# Nanobody substitutions against an AraC-type DNA-binding protein

The nanobody covered a largely helical surface of an AraC-type DNA-binding protein from Azospirillaceae, where hydrophobic side chains lay among charged ones, bordered by loops. All structures and binding changes described here were computed from modelled interfaces, not measured.

Target sequence: MSDLAFDNGGAIAPSPCPPHRGGLAPWQLRRVLRMMGNLAGDHGLADLARECGISVGHFSRAFKQSAGMPPHQWLLERRVAQARHLLATSPSPIAEIAQQCGFADQSHLTRVFERITGTTPGRWRRQLPGVVPENEQPPVG

Starting nanobody: EVQLVESGGGLVQTGDSLRLSCAASGSLSGVFFEAWFRQAPGKQRELVARVTIFGIISYADFAKVRFTISRDTAKQTVYLQMSSLRPEDTAVYYCAVAQGPRLYWGQGTQVTVSS

In silico complex, binder last:
């Protein structure tokens, strides 16, 4: 499946979208990004490619061309951004935040968060004023 | 909704420098990166540089030495400082913002580098 993205008919770009030669059509990109907005959902490459009407291999290349990075990297960066938001706005334990953002576990979140941001979720949260997770305090007694 | 306006393009000579600006209007809540892309005549659009909300910067190989992306958070503006320009840098340069489930684009600014 090699070419369906090139002429998906009457692409009306949201403001001057560059031509989609070799990438996803504007409607394909919007659809896929919306699907990937459900961070906890299981959005395999096969599902995303099927929504675009193209093969998995073609989808990965076309997405990278259009978005500037592979689909898995886009998703991980979105998940890390959401995790950072939750770390700042709630007292939830880091393990719970990892689950809410679609990470396999706290260790997975920590490795990816550090790779992407340069620090760990715990260190970053401790540097924020006024946010201390309830379950990370030592027990009394 | 985010609206993006690029400026700073123009006609320059080989070896010159230019600074492109991308001013964003509207709320940037939910943005996780800002970027510059370019599209030369007859070529596919390609990433030039991007910066995450965490301050992590990445560049395409052709841009690593000669181009610098930066941002002024207070002005909601992203810059691309281009130096040692070459004719192959001739392109329309587009600002892009990834916000939530969307990728927003500016209208583009033309950079033309003559021999």
């Amino acid at each position: 499946m090699s070419d369906l993205a090139f002429d998906n008919g009457g692409a009306i770009a949201p403001s001057p979208c560059p031509p989609h030669r070799g990438g996803l059509a504007p409607w394909q990109l919007r659809r896929v990004l919306r699907m990937m907005g459900n961070l906890a959902g299981d959005h395999g490459l096969a599902d995303l490619a099927r929504e675009c009407g193209i093969s998995v291999g073609h989808f990965s290349r076309a997405f990278k061309q259009s978005a500037g990075m592979p689909p898995h990297q886009w998703l991980l960066e979105r998940r890390v951004a959401q995790a950072r938001h939750l770390l700042a706005t709630s007292p939830s334990p880091i393990a719970e935040i990892a689950q809410q953002c679609g990470f396999a576990d706290q260790s997975h979140l920590t490795r990816v968060f550090e790779r992407i941001t340069g620090t760990t979720p715990g260190r970053w949260r401790r540097q924020l004023p006024g946010v201390v997770p309830e379950n990370e305090q030592p027990p009394v007694g | 909704e985010v609206q993006l306006v690029e400026s700073g393009g123009g006609l320059v000579q080989t070896g010159d420098s230019l600074r492109l600006s991308c001013a964003a209007s509207g709320s940037l809540s939910g943005v996780f990166f800002e970027a510059w892309f370019r599209q030369a005549p007859g070529k596919q659009r390609e990433l030039v540089a991007r910066v995450t909300i965490f301050g992590i910067i990445s560049y395409a190989d052709f841009a690593k030495v000669r181009f610098t992306i930066s941002r002024d958070t207070a002005k909601q503006t992203v810059y691309l400082q281009m130096s040692s320009l070459r004719p192959e840098d001739t392109a329309v340069y587009y600002c892009a913002v990834a916000q939530g489930p969307r990728l927003y684009w500016g209208q583009g600014t033309q950079v033309t580098v003559s021999s």

Numbering runs sequentially along each chain rather than by an antibody scheme, and residues are the nanobody's unless assigned to the target. Initially, F32, F33, A98 and L103 gathered around target W74, F54 lay against target V80, A81, R84, I116 and T117, and the framework extended the interface to target P16, P18 and Q65. Each variant was compared with its parent, the best design up to that point.

## 1. F32D, F54W, G100N, R102V

The predicted effect of F32D, F54W, G100N and R102V on binding was strongly detrimental. The variant could not be placed reliably on the target, so its contacts were unknown. In CDR1, F32 had rested against target W74, E77, R78 and A81. Aspartate plausibly suited that site poorly, but no substitution could be blamed individually.

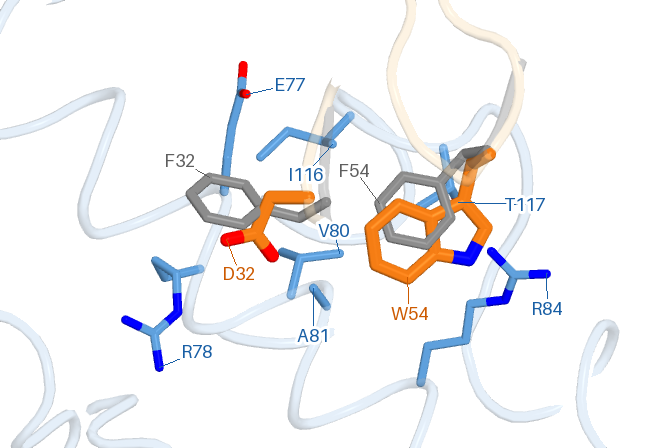
F54W and F32D laid onto the parent's pose near target E77, R78, R84 and I116, with old side chains gray, new ones orange and target residues blue. Each close-up shows one of several predicted models, with close polar atoms joined by dashes; some don't hold up in repeat predictions, and the text doesn't count them.

## 2. S29A, T52N, F54Y, P101D

Here S29A, T52N, F54Y and P101D were examined. Predicted binding was enhanced, and the variant became the parent. In CDR2, T52 had only grazed target E77, whereas N52 hydrogen-bonded to the backbone of target I116. In CDR3, D101 replaced proline's marginal contacts with packing against target R34 and a salt bridge to target R78.

The nanobody shifted, Y54 kept the phenylalanine's contacts except target A81, and I53 lost a backbone hydrogen bond to target R84. Position 29 remained unengaged. The new polar contacts probably helped, although their contributions were not separated here.

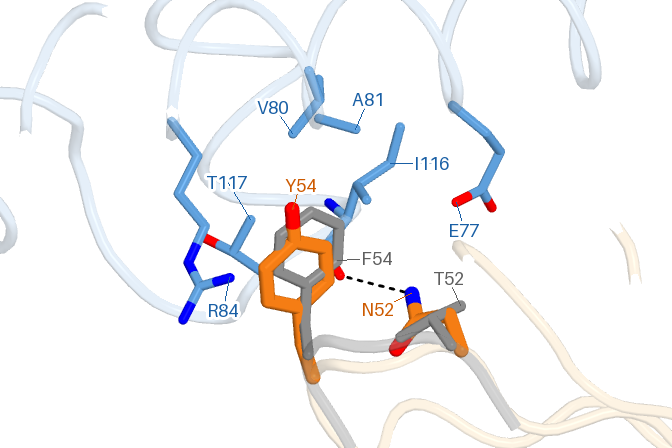
F54Y and T52N beside target E77, V80, R84, I116 and T117.

## 3. F32E

The F32E variant greatly underperformed the parent in predicted binding. Phenylalanine's packing against target W74, E77 and R78 gave way to a salt bridge with that arginine, and the pose moved. The charge pair apparently could not compensate for losing a broad nonpolar surface.

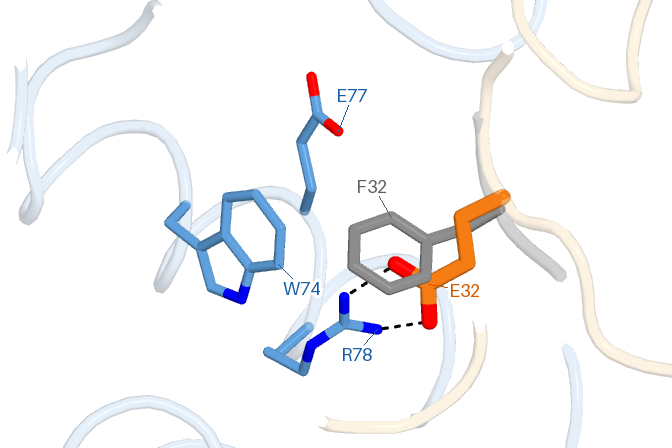
F32E beside target W74, E77 and R78.

## 4. D101P

Modelled binding by the D101P variant trailed that of the parent. Restoring proline removed the salt bridge to target R78 and loosened contact with target R34, in a shifted pose. This reversal isolated one substitution from variant 2 and supported the value of an acid beside these arginines.

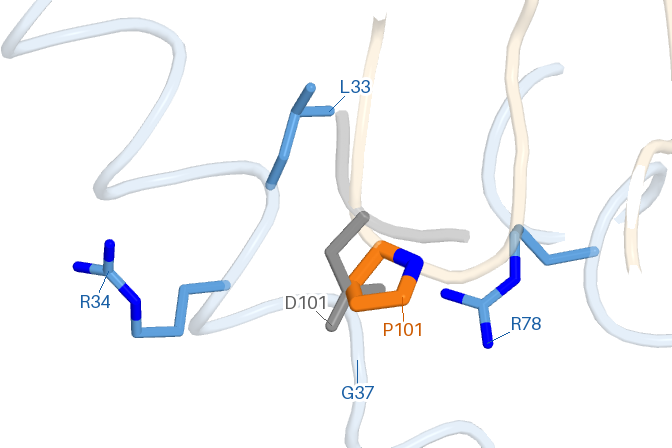
D101P beside target L33, R34, G37 and R78.

## 5. I56K

The computed effect of I56K on binding was favorable, and the substitution was carried forward. In CDR2, isoleucine had brushed target I116, and lysine made similarly faint contact with target R115 and I116. The pose shifted, and D101 lost its packing against target R34. These contacts did not explain the gain.

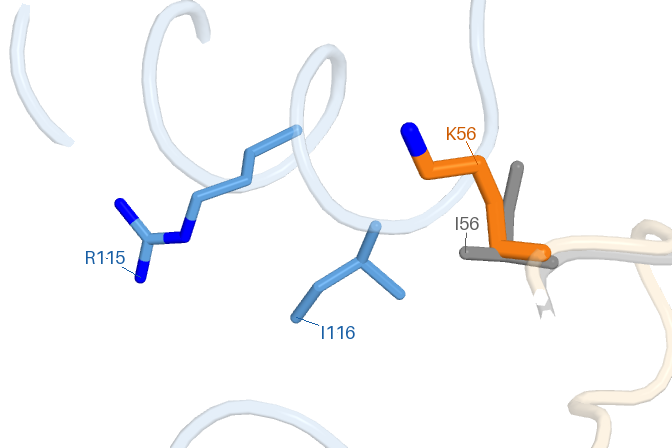
I56K beside target R115 and I116.

## 6. R50P, N52Q, G100D, L103Y

Next, R50P, N52Q, G100D and L103Y were examined. Predicted binding was sharply diminished, and no dependable binding geometry emerged. In the parent, R50, N52 and the G100 backbone had hydrogen-bonded to target G68, I116 and R78, respectively, while L103 made only light contacts. The substitutions may have disrupted those bonds, and proline can distort a β-strand, but the cause remained unresolved.

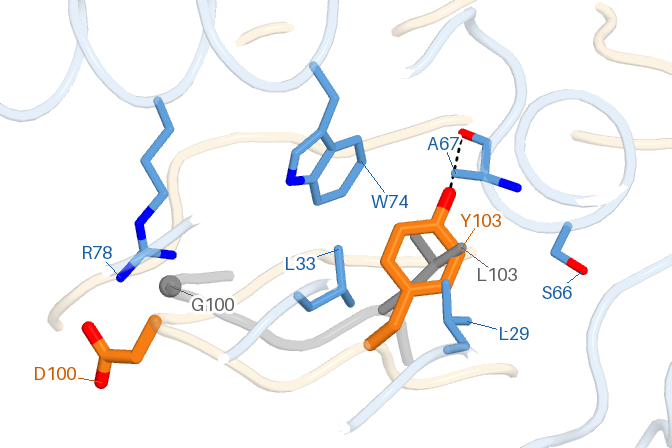
L103Y and G100D with target L29, L33, W74 and R78.

## 7. L103F

The L103F variant underperformed the parent in modelled binding. In CDR3, leucine had loosely bordered target L33, W74 and their neighbors, and phenylalanine pressed more firmly against both. F32 also gained contact with target A81. However, Q44 lost its contact with target Q65, and N52 its hydrogen bond to target I116, suggesting that the larger ring fitted at a cost elsewhere.

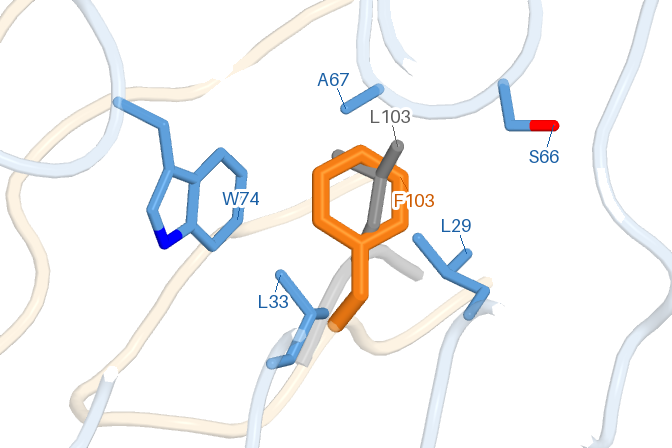
L103F among target L29, L33, S66, A67 and W74.

## 8. F32L, I57T, R102D

Predicted binding by the variant carrying F32L, I57T and R102D fell behind that of the parent. L32 retained target W74 and R78 but lost target E77, and position 57 had no lasting contact in either form. In CDR3, R102 had skimmed target L33 and W74, whereas D102 formed a salt bridge with target R34, which D101 also contacted again. The smaller residue at 32 or the accompanying change in pose may have outweighed these additions.

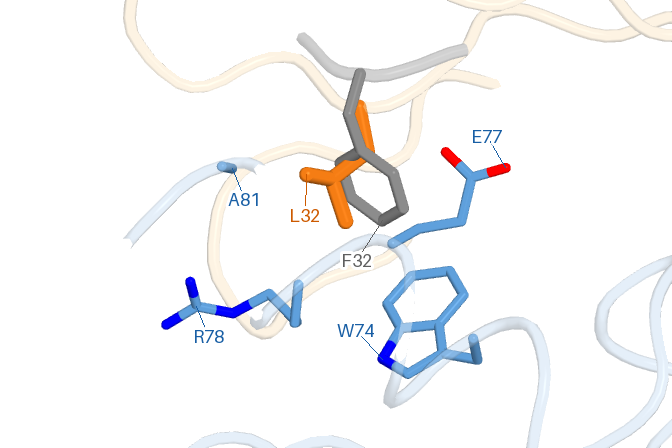
F32L beside target W74, E77, R78 and A81.

## 9. I53E

The effect of I53E on predicted binding was detrimental. In CDR2, isoleucine had scarcely reached target R84, while glutamate lay against it and formed a salt bridge. D101 regained contact with target R34, but R102 came close to target R30. Repulsion between R102 and target R30, or the cost of desolvating glutamate, may have exceeded the benefit.

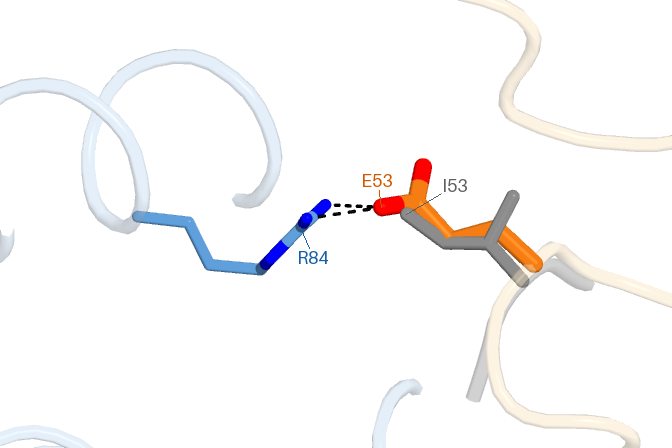
I53E beside target R84.

## 10. I53A, S58K, R102D

Here I53A, S58K and R102D were examined. Computed binding was enhanced, and this variant became the parent. A53 gave up a slight contact with target R84, and position 58 stayed clear of the interface. D102 again replaced weak contacts with a salt bridge to target R34. That bridge was the likeliest source of the gain, although R102D was not tested alone and had not been enough in variant 8.

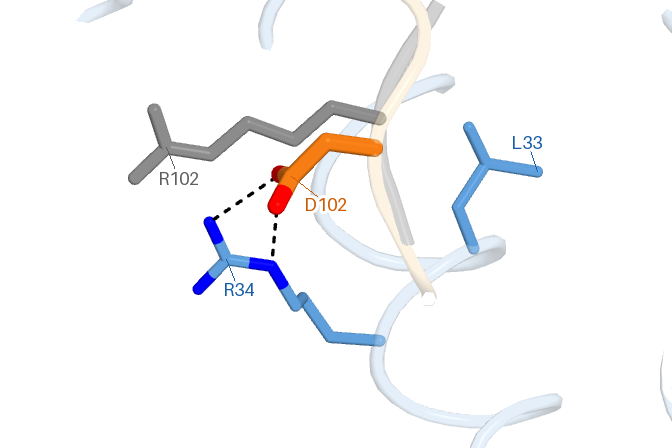
R102D beside target L33 and R34.

## 11. F33Y

The F33Y variant's predicted binding paralleled that of the parent, which was retained. Tyrosine preserved this CDR1 ring's contacts with target M69 and W74 and added a hydrogen bond to the backbone of target A67. That bond may only have repaid the hydroxyl's lost interactions with water.

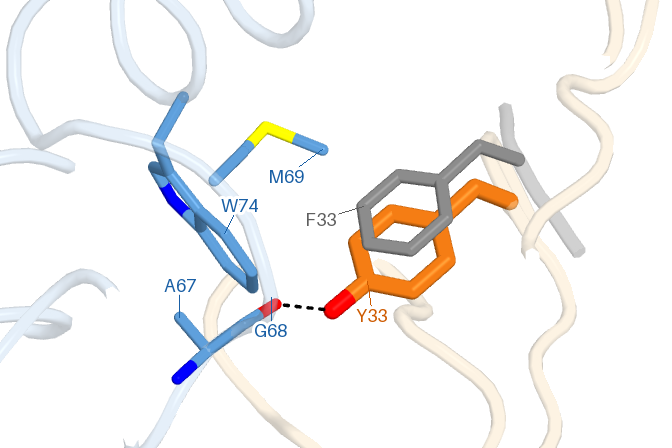
F33Y beside target A67, G68, M69 and W74.

## 12. A29E, F32L, G100L, D102E

With A29E, F32L, G100L and D102E, modelled binding resembled that of the parent, which stayed in place. E29 remained unengaged, L32 kept target W74 and R78, and E102 preserved the bridge to target R34. L100 lost glycine's backbone hydrogen bond to target R78. Y54 exchanged contact with target V80 for a hydrogen bond to target R84, and F37 left target A67. Gains and losses may have balanced, with leucine at 32 tolerated in this combination.

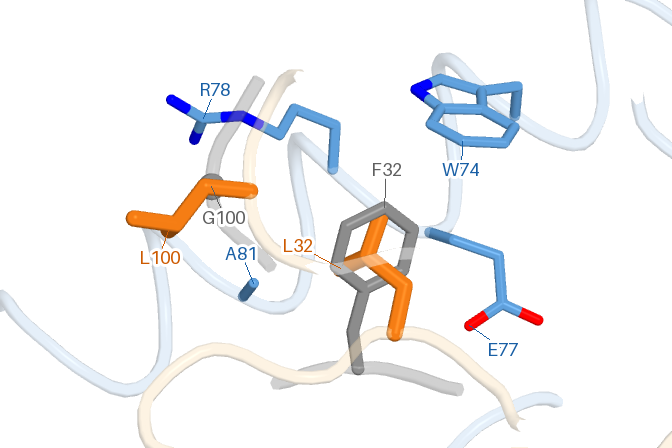
F32L and G100L beside target W74, E77, R78 and A81.

## 13. F32R, F33M, Y54I, G100W

The predicted effect of F32R, F33M, Y54I and G100W on binding was detrimental. R32 still lay against target W74 but put a positive charge beside target R78. M33 met target M69 and W74 only weakly, and I54 retained only target T117. W100 reached target H85 but lost the backbone bond to target R78. N52 lost its hydrogen bond, while K56 gained one to the backbone of target R115. Reduced aromatic packing and charge repulsion were both plausible causes.

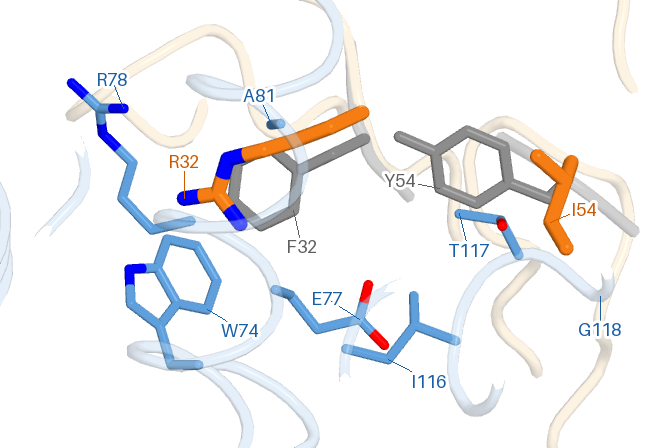
F32R and Y54I beside target W74, E77, R78, I116 and T117.

## 14. E34M, Y54F, K58S, D102R

Here E34M, Y54F, K58S and D102R were examined. Predicted binding was diminished. Nanobody positions 34 and 58 had no persistent contacts before or after, and F54 kept tyrosine's partners despite a shift in pose. R102 lost the salt bridge to target R34, which was the clearest local explanation, though not an isolated one.

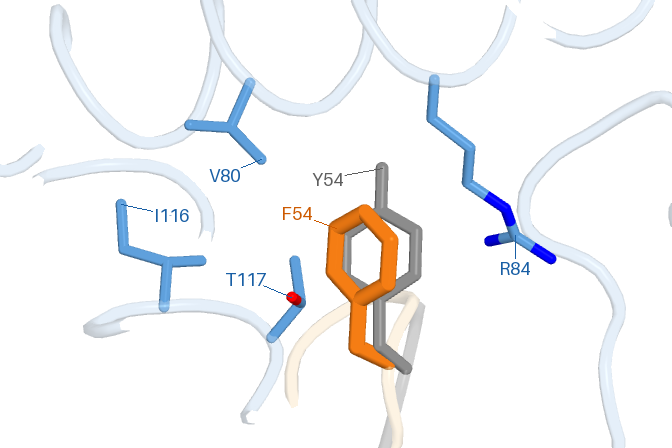
Y54F beside target V80, R84, I116 and T117, with the parent laid onto the variant's pose.

## 15. F32Y, N52R, Y54F, D102E

The variant carrying F32Y, N52R, Y54F and D102E greatly underperformed the parent in computed binding. Y32 kept the ring's contacts and added target A81. R52 traded the hydrogen bond to target I116 for a salt bridge with target E77. In the altered pose, F54 retained only target T117, and E102 made no bridge to target R34. Both had held their contacts in other variants, so the bulkier R52 or Y32 may have displaced them.

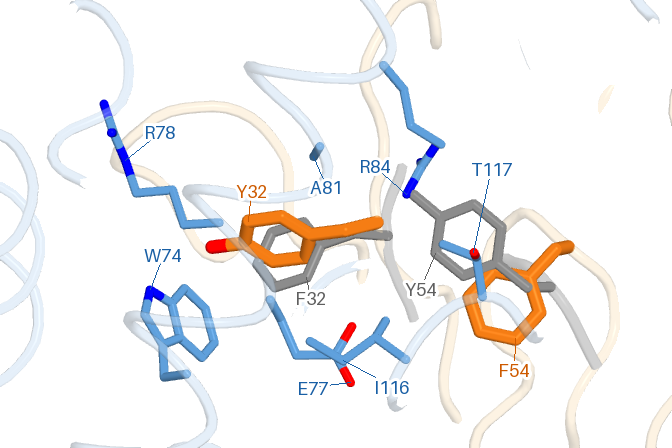
F32Y and Y54F beside target W74, E77, R78, R84, I116 and T117.

## The resulting design

Variant 10 was the best overall, carrying S29A, T52N, I53A, F54Y, I56K, S58K, P101D and R102D. Its predicted binding was far better than that of the starting nanobody, and its interface was modelled with confidence.

Final nanobody: EVQLVESGGGLVQTGDSLRLSCAASGSLAGVFFEAWFRQAPGKQRELVARVNAYGKIKYADFAKVRFTISRDTAKQTVYLQMSSLRPEDTAVYYCAVAQGDDLYWGQGTQVTVSS

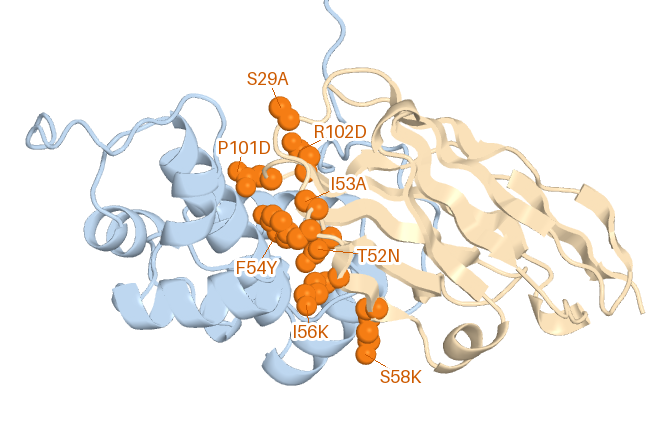
The final complex, with the target pale blue, the nanobody pale orange and side chains that differ from the start as orange spheres.

## What the predictions favored

The predictions favored an aromatic core flanked by specific polar contacts. F32 and F33 covered target W74, with tyrosine tolerated at 33, and an aromatic ring at 54 spanned target V80, R84, I116 and T117. The short amide of N52 reached the target backbone, while framework residues, including F37, Q44 and R45, broadened the interface.

Acids at 101 and 102 complemented target R78 and R34, with the most direct evidence for D101. Lysine was preferred to isoleucine at 56 for reasons the contacts did not reveal.

The predictions argued against charge at 32, glutamate at 53 and an aromatic ring at 103, and less certainly against longer side chains at 52. A new salt bridge or hydrogen bond was no guarantee of better predicted binding, particularly when existing packing was lost.